# Mutating a minibinder against a dinoflagellate phospholipid scramblase

The target was a phospholipid scramblase from Dinophyceae, possibly a single domain of it. The surface covered by the binder included a strand and loop near the N-terminus, a loop rich in tyrosine and asparagine, and a C-terminal helix with exposed nonpolar side chains. The binder was a 69-residue minibinder with two helices.

Target sequence: MAASPKCEVRTNPVTKRLARNFDGLFPGRDLVQEPHLIVTVALQTQHRQSAMSDEMLTERQECFKVLMERMRCVKAHFDGKDQWCDFIDPATGAPFHTDSATTLVECDERYRSLGFEILELGCCRSLCNERFGQCLVMTSAFNDNNNYYYNSSCYCSCPFSCSYYKTNQQQQQQQQLLQQFLLIRR

Starting binder: SLQAILNQLLSDYLAVQEQMKQHKEEIERMKGKGPSKEDKEEDQSIIDKFEKKLRELAKAILDTLDAMQ

Modelled complex:
């Protein structure tokens, strides 16, 4: 049985300098006036995304379906809280719920400001991160967040298609934190 | 249940700690790019908001533990 693909979620509070990179992407939305987050979701792939094989393209399509399913769940979560959220369609680079004249395509230079590297391969470019190298597919979500906080499990809680980096280490960290609070109380 | 609430609060606390760590890493990365005074003040304001959220979560955790007694 194949293991579920690994997933990495990173959060980026939107500062004024970061917001300038995304001018025009969400017309009518001021990313600075109220607190916002940019959240990236990366799925590990078996195939390098710079490969030009049928196997890579098939895996890429399946990963896009996983990302889209996840982003729809995230959108529903924020809709339930009456909070704004939108995300980038990973296939087109277009904001999914906003009519925008601009896009954020894969391998856009602006992803360097969100913790990614972009490699020039001569014939093409490849987006990579430290954990997955060139073997990843990703998209991003933008949301308002009054507390600069977001529960990342919302982005990776699918039991069938994505393993979030919640590991035995994370469970041990939660238990250790509980013990610290129990000591403080006493 | 109070146990489910406690588990969620602990998870939220760890998540905010991780988000604050990621933000501090970005601040460190940006030091070589000459951030303005205004950039530094904004960065610190965001850290302050994370710290405030951690204090609120800590209070909620302690209150929940007390209710479970």
């Amino acid at each position: 049985m194949a293991a579920s693909p690994k997933c990495e979620v990173r959060t980026n509070p939107v500062t004024k300098r970061l917001a300038r990179n995304f001018d025009g992407l969400f017309p009518g939305r001021d990313l600075v006036q109220e607190p916002h987050l940019i959240v990236t979701v990366a799925l590990q792939t078996q195939h390098r995304q710079s490969a030009m094989s049928d196997e890579m393209l098939t895996e890429r399509q399946e990963c896009f379906k996983v990302l889209m399913e996840r982003m729809r769940c995230v959108k529903a979560h924020f809709d339930g809280k009456d909070q704004w959220c939108d995300f980038i369609d990973p296939a087109t680079g277009a904001p999914f719920h906003t009519d925008s004249a601009t896009t954020l395509v894969e391998c856009d230079e602006r992803y360097r400001s969100l913790g990614f590297e972009i490699l020039e391969l001569g014939c093409c470019r490849s987006l990579c991160n430290e954990r997955f190298g060139q073997c990843l597919v990703m998209t991003s979500a933008f949301n308002d967040n009054n507390n600069y906080y977001y529960n990342s499990s919302c982005y990776c809680s699918c039991p069938f298609s994505c393993s979030y980096y919640k590991t035995n280490q994370q469970q041990q960290q939660q238990q250790q934190l509980l013990q610290q609070f129990l000591l403080i109380r006493r | 249940s109070l146990q489910a609430i406690l588990n969620q609060l602990l998870s939220d606390y760890l998540a905010v700690q991780e988000q604050m760590k990621q933000h501090k890493e970005e601040i460190e990365r940006m030091k070589g790019k000459g951030p303005s005074k205004e950039d530094k003040e904004e960065d610190q304001s965001i850290i302050d908001k994370f710290e405030k959220k951690l204090r609120e979560l800590a209070k909620a955790i302690l209150d929940t533990l007390d209710a479970m007694q």

Each trial mutated the best design so far and was compared with it. All structures and effects on binding came from computation, not measurement.

## Trial 1: Asn7Ser

Asn7Ser left predicted binding about the same. Early in the binder's first helix, asparagine and serine alike only grazed the target's Gln174, so exchanging these small polar residues probably put little at stake. The mutation was not kept.

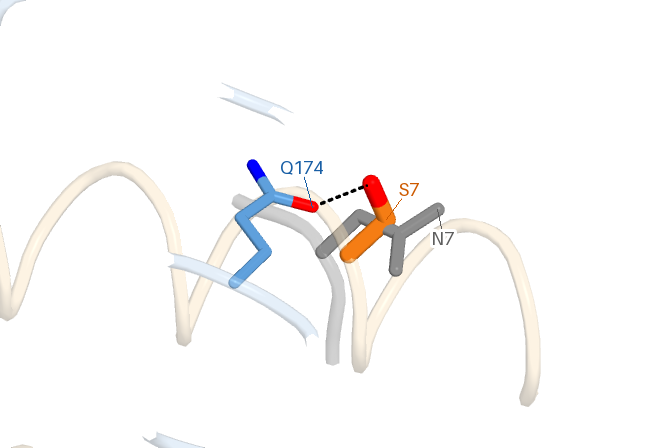
Asn7Ser near the target's Gln174, with the old side chain in gray, the new one in orange and target residues in blue. These views use one predicted model apiece and draw its polar contacts as dashes; the text follows the consensus of the predictions, so the two can differ.

## Trial 2: Asp12Glu

With Asp12Glu, the modelled interaction held steady. This first-helix aspartate hydrogen-bonded to the target's Tyr149 and Asn151 and lay against Tyr149. The longer glutamate retained only the Asn151 bond, at no evident cost or benefit. Aspartate stayed.

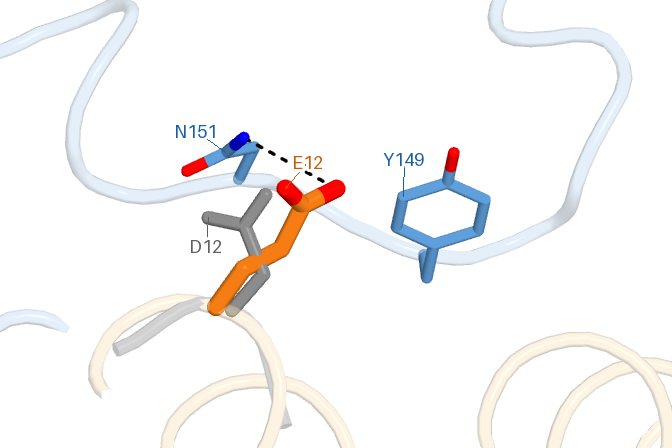
Asp12Glu with the target's Tyr149 and Asn151.

## Trial 3: Ile61Glu + Leu65Lys

Ile61Glu + Leu65Lys was predicted to diminish binding sharply. In the binder's second helix, Ile61 had rested on the target's Phe181, and Leu65 on Leu178, Leu182 and Arg185. The variant could not be placed reliably on the target. Burying charges against this oily patch was probably costly, though neither mutation could be blamed individually. Both were discarded.

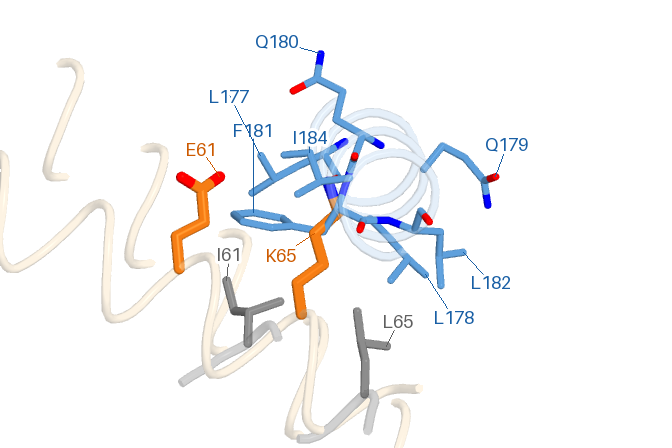
Ile61Glu + Leu65Lys laid onto the earlier design's pose, near the target's Leu178, Phe181 and Leu182.

## Trial 4: Met30Asn + Lys49Gln

Predicted binding hardly moved with Met30Asn + Lys49Gln. Position 30, in the first helix, brushed the target's Arg17 before and after. In the second helix, glutamine lay against the target's Tyr148 as lysine had, suggesting that this contact needed no positive charge. The binder's Gln19 gained a hydrogen bond to the target's Tyr149 backbone, but the pair was not kept.

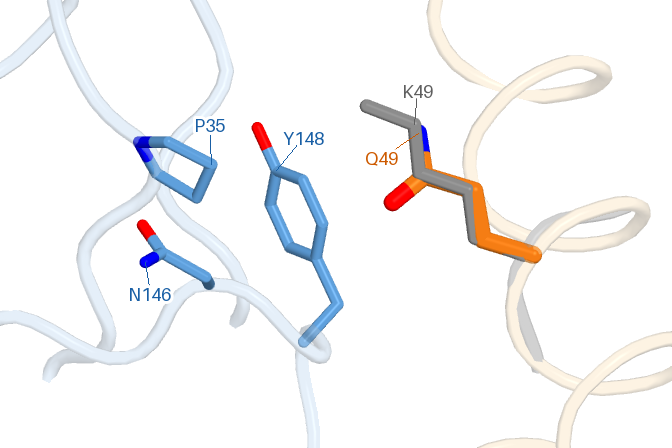
Lys49Gln near the target's Asn146 and Tyr148.

## Trial 5: Lys49Glu + Lys53Arg

Lys49Glu + Lys53Arg, both in the second helix, made no clear difference to the modelled interaction. Glu49 gave up the target's Tyr148 and only skimmed Asn147, while Arg53 settled against Tyr149, which lysine had merely grazed. The binder's Arg29 also bonded to the target's Arg112 backbone. Gains and losses may have cancelled, and both lysines stayed.

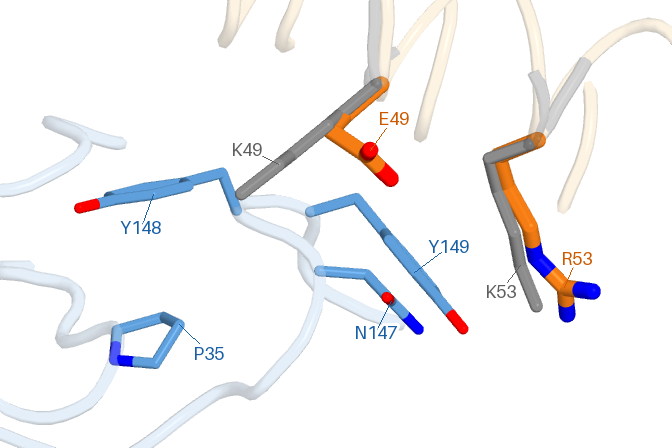
Lys49Glu + Lys53Arg near the target's Asn147, Tyr148 and Tyr149.

## Trial 6: Glu42Arg

The modelled interaction got much weaker with Glu42Arg. This second-helix glutamate had lain against the target's Thr15 and Lys16 and hydrogen-bonded to the Lys16 backbone. With arginine, no dependable binding arrangement emerged. Beside the target's Lys16 and Arg17, losing a negative charge was a plausible cause, and adding a positive one could have brought repulsion. Glutamate was retained.

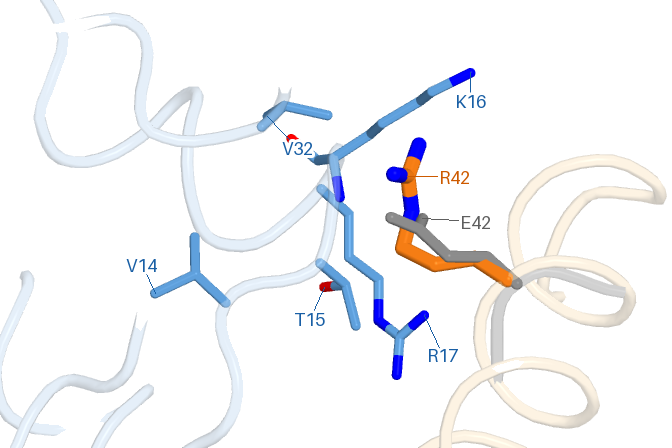
Glu42Arg laid onto the earlier design's pose, near the target's Thr15, Lys16 and Arg17.

## Trial 7: His23Phe + Phe50Tyr

His23Phe + Phe50Tyr was predicted to boost binding. In the first helix, Phe23 kept histidine's contact with the target's Pro13 and also reached Thr15. In the second, Tyr50 preserved the contacts with Pro13 and Tyr148, added Tyr149 and hydrogen-bonded to the Tyr148 backbone. The binder's Ser11 and Ala15 also engaged the target's Asn151.

Aromatic rings fit well against proline, and tyrosine's hydroxyl adds a polar partner without sacrificing the ring. Either mutation could have supplied the gain, and together they formed the new best design so far.

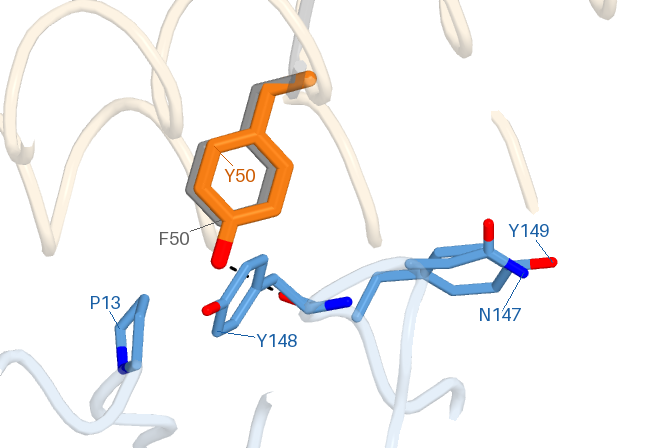
Phe50Tyr with the target's Pro13, Tyr148 and Tyr149.

## Trial 8: Leu65Ile

Leu65Ile had no appreciable effect on predicted binding. Near the end of the second helix, leucine touched the target's Leu178, Phe181, Leu182 and Arg185, whereas isoleucine reached only Phe181 and Leu182. The binder's Asp66 moved against Arg185, and some distant contacts lapsed. A differently branched nonpolar residue apparently sufficed, but leucine stayed.

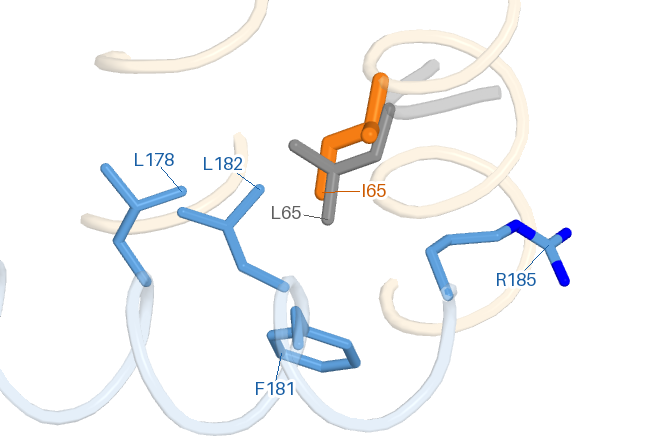
Leu65Ile with the target's Leu178, Phe181, Leu182 and Arg185.

## Trial 9: Leu14Asn

After Leu14Asn, the modelled interaction was essentially unchanged. This first-helix leucine had nestled against the target's Gln173, Gln174 and Leu177, which asparagine only brushed. The binder's Gln19 and Tyr50 also lost contact with the target's Tyr150 and Tyr149, respectively. Leucine's fit here evidently mattered less than it appeared to. The mutation was not adopted.

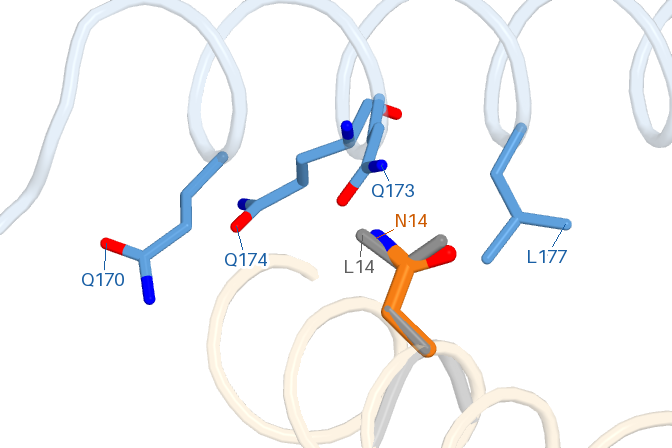
Leu14Asn near the target's Gln173, Gln174 and Leu177.

## Trial 10: Gln19Asn

The modelled interaction got stronger with Gln19Asn. Midway along the first helix, the shorter amide still touched the target's Thr11 and Tyr149 and bonded to the Tyr150 backbone, though it no longer lay against Tyr150. The binder's Gln22 gained a hydrogen bond to Thr11, while its Lys53 lost one to Tyr149.

These exchanges did not clearly explain the gain, although a shorter side chain may have given up less flexibility to make the same backbone bond. Asn19 was carried forward.

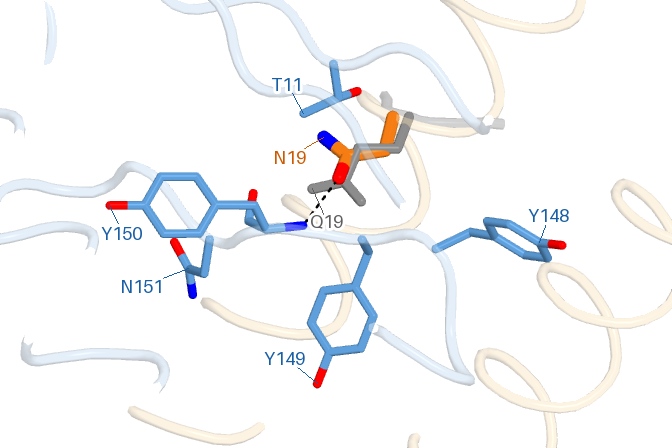
Gln19Asn with the target's Thr11, Tyr149 and Tyr150.

## Trial 11: Glu26Tyr + Lys49Arg

Predicted binding rose with Glu26Tyr + Lys49Arg. Glu26, in the first helix, had made no lasting target contact, but tyrosine lay against Asn12 and Thr15 and hydrogen-bonded to Thr15. In the second helix, Arg49 kept the contact with the target's Tyr148 and added a bond to the Asn146 backbone. The binder's Arg29 bonded to the target's Ser113 backbone and touched Leu114 and Gly115, while its Leu65 lost Leu178.

Tyrosine's broad ring and arginine's hydrogen-bond donors probably extended the interface, though their contributions were not separated. Both entered the best design so far.

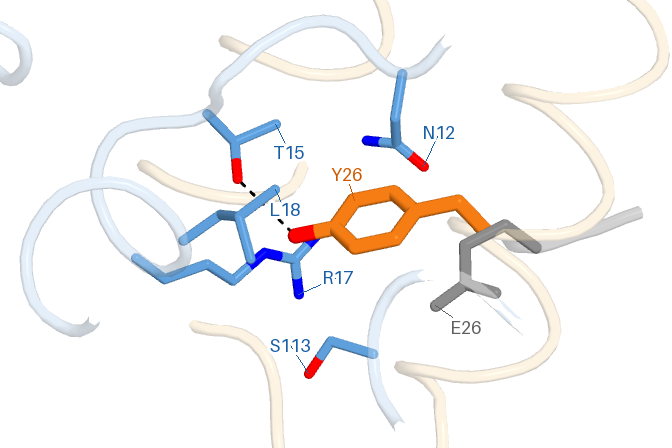
Glu26Tyr near the target's Asn12, Thr15 and Ser113.

## Trial 12: Leu65Phe + Asp66Glu

Leu65Phe + Asp66Glu left the modelled interaction about where it was. At the end of the second helix, phenylalanine traded the target's Phe181 for Leu178 and kept Leu182. Glutamate preserved aspartate's salt bridge to the target's Arg185. Each position retained its chemical character, which probably explained the tolerance. Neither mutation was kept.

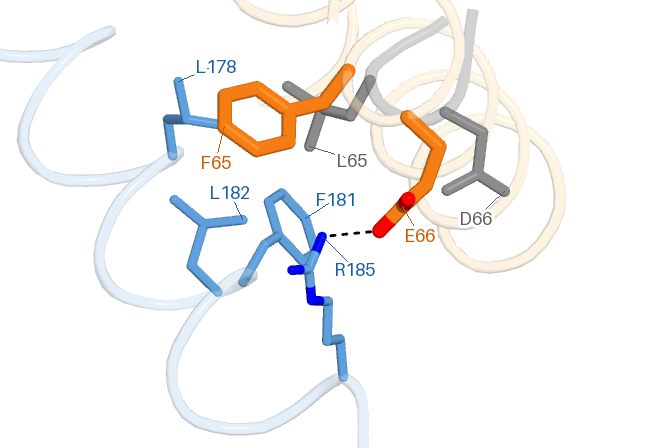
Leu65Phe + Asp66Glu with the target's Leu178, Phe181, Leu182 and Arg185.

## Trial 13: Glu42Asn

Glu42Asn was predicted to diminish binding greatly. Yet asparagine reproduced glutamate's contacts from the second helix, touching the target's Thr15 and Lys16 and bonding to the Lys16 backbone. Elsewhere, among other shifts, the binder's Tyr26 slid from Asn12 and Thr15 toward Arg17, and its Arg29 lost the Ser113 bond.

The local contacts did not explain the drop. Both asparagine and arginine removed a negative charge beside a basic stretch of the target, suggesting that the charge itself mattered. Glu42 stayed.

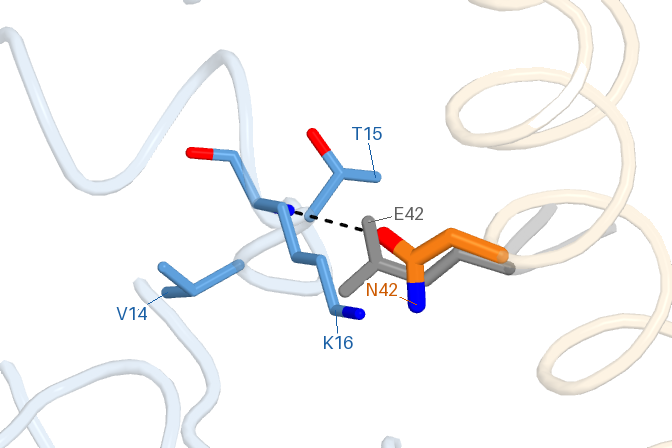
Glu42Asn with the target's Val14, Thr15 and Lys16.

## Trial 14: Leu14Tyr + Ile46Leu

With Leu14Tyr + Ile46Leu, the modelled interaction got weaker. In the first helix, Tyr14 kept the target's Gln173 but lost Gln174 and Leu177. In the second, Leu46 touched Pro13 and Tyr148 as isoleucine had. The binder's Tyr26 and Arg29 stopped resting against the target's Thr15 and Leu114, respectively.

Because asparagine had been tolerated at position 14, lost leucine contacts alone seemed an insufficient reason. Tyrosine's bulk or the altered branching at position 46 may have disturbed the fit. The pair was dropped.

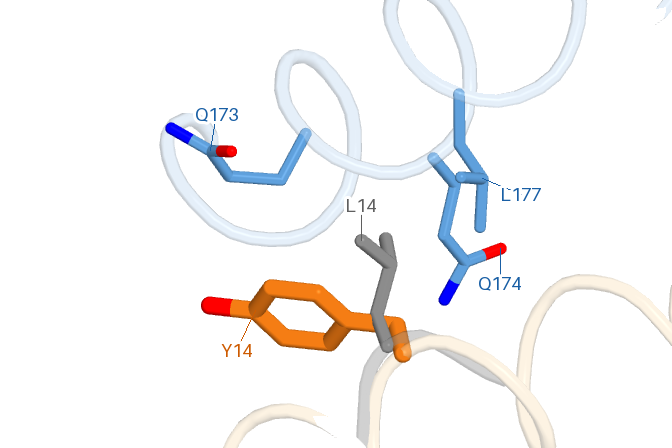
Leu14Tyr near the target's Gln173, Gln174 and Leu177.

## Trial 15: Gln22Glu + Pro35Asp

No real change in predicted binding followed Gln22Glu + Pro35Asp. In the first helix, glutamate matched glutamine, lying against the target's Arg10 and bonding to the backbone and side chain of Thr11, with no new salt bridge. In the binder's connecting loop, aspartate lost proline's faint contact with the target's Arg17. The added charges apparently found no useful partners and were not kept.

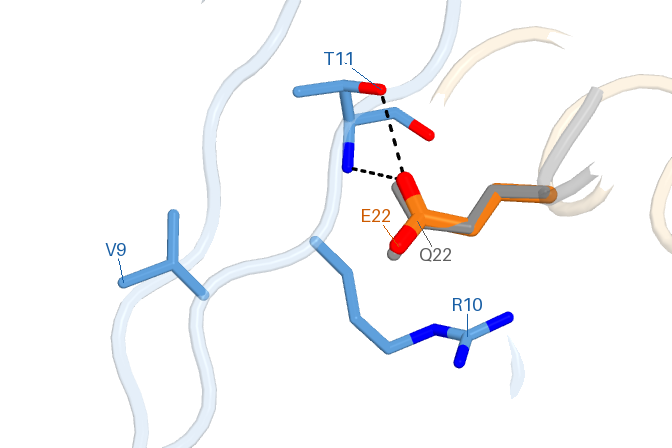
Gln22Glu with the target's Val9, Arg10 and Thr11.

## Trial 16: Leu10Phe + Ile61Trp

The modelled interaction was about as strong with Leu10Phe + Ile61Trp. In the first helix, Phe10 kept the target's Gln174 but lost Leu177 and Leu178. In the second, Trp61 touched Leu178 instead of Phe181, and the binder's Leu65 lost Phe181 and Leu182. The larger rings seemed to rearrange the nonpolar contact without improving it, and were not adopted.

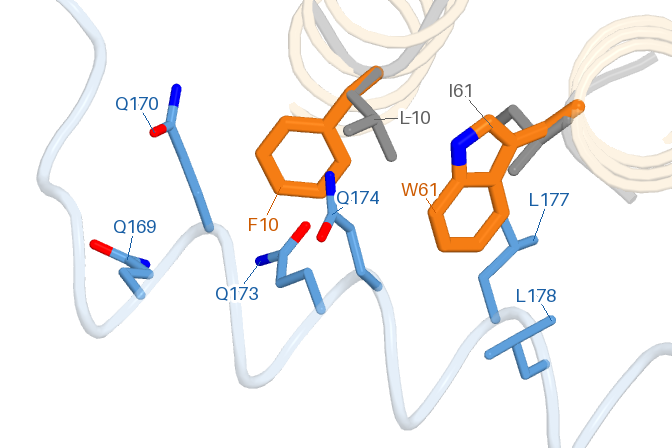
Leu10Phe + Ile61Trp, with the old binder laid onto the new pose, near the target's Gln174, Leu177 and Leu178.

## Trial 17: Leu6Ile

Leu6Ile neither raised nor lowered predicted binding appreciably. Near the start of the first helix, leucine had grazed the target's Leu178. Isoleucine made no lasting contact, while the binder's Leu65 regained Leu178. The position appeared peripheral, and leucine stayed.

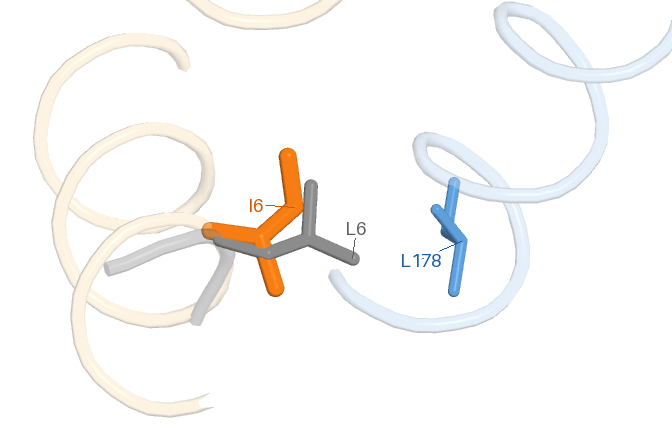
Leu6Ile near the target's Leu178.

## The final design

The best design overall came from trial 11 and carried Gln19Asn + His23Phe + Glu26Tyr + Lys49Arg + Phe50Tyr. It was predicted to bind far more strongly than the starting binder, and its interface was modelled with confidence.

Final binder: SLQAILNQLLSDYLAVQENMKQFKEYIERMKGKGPSKEDKEEDQSIIDRYEKKLRELAKAILDTLDAMQ

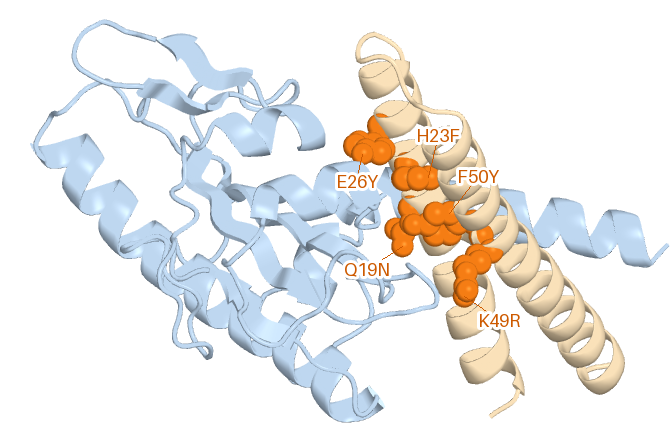
The final complex, with the target in pale blue, the binder in pale orange and side chains that differ from the start as orange spheres.

## What this target wants from a binder

The predictions favored glutamate at binder position 42, beside the target's Lys16 and Arg17. Both the neutral and the positive replacement were very costly. The binder's Glu25, Asp43 and Asp66 formed salt bridges with the target's Arg10, Arg17 and Arg185, respectively, although their charges were never removed to test their worth.

The predicted gains clustered around the target's Thr11 to Thr15 and its tyrosine-rich loop. Here the models favored aromatic rings at binder positions 23, 26 and 50, together with side chains able to bond to the target's backbone: Asn19, Arg49 and the same Tyr50. Only Asn19 showed its benefit alone, since the others arrived in pairs.

Against the target's Leu177, Leu178, Phe181 and Leu182, the predictions favored a nonpolar face, supplied by the binder's Leu10, Tyr13, Ala58, Ile61, Leu62 and Leu65. Larger rings at positions 10, 61 and 65 brought no advantage. The mutations to avoid, by these predictions, were charges at positions 61 and 65 together, Leu14Tyr + Ile46Leu, and any that removed the acid at position 42.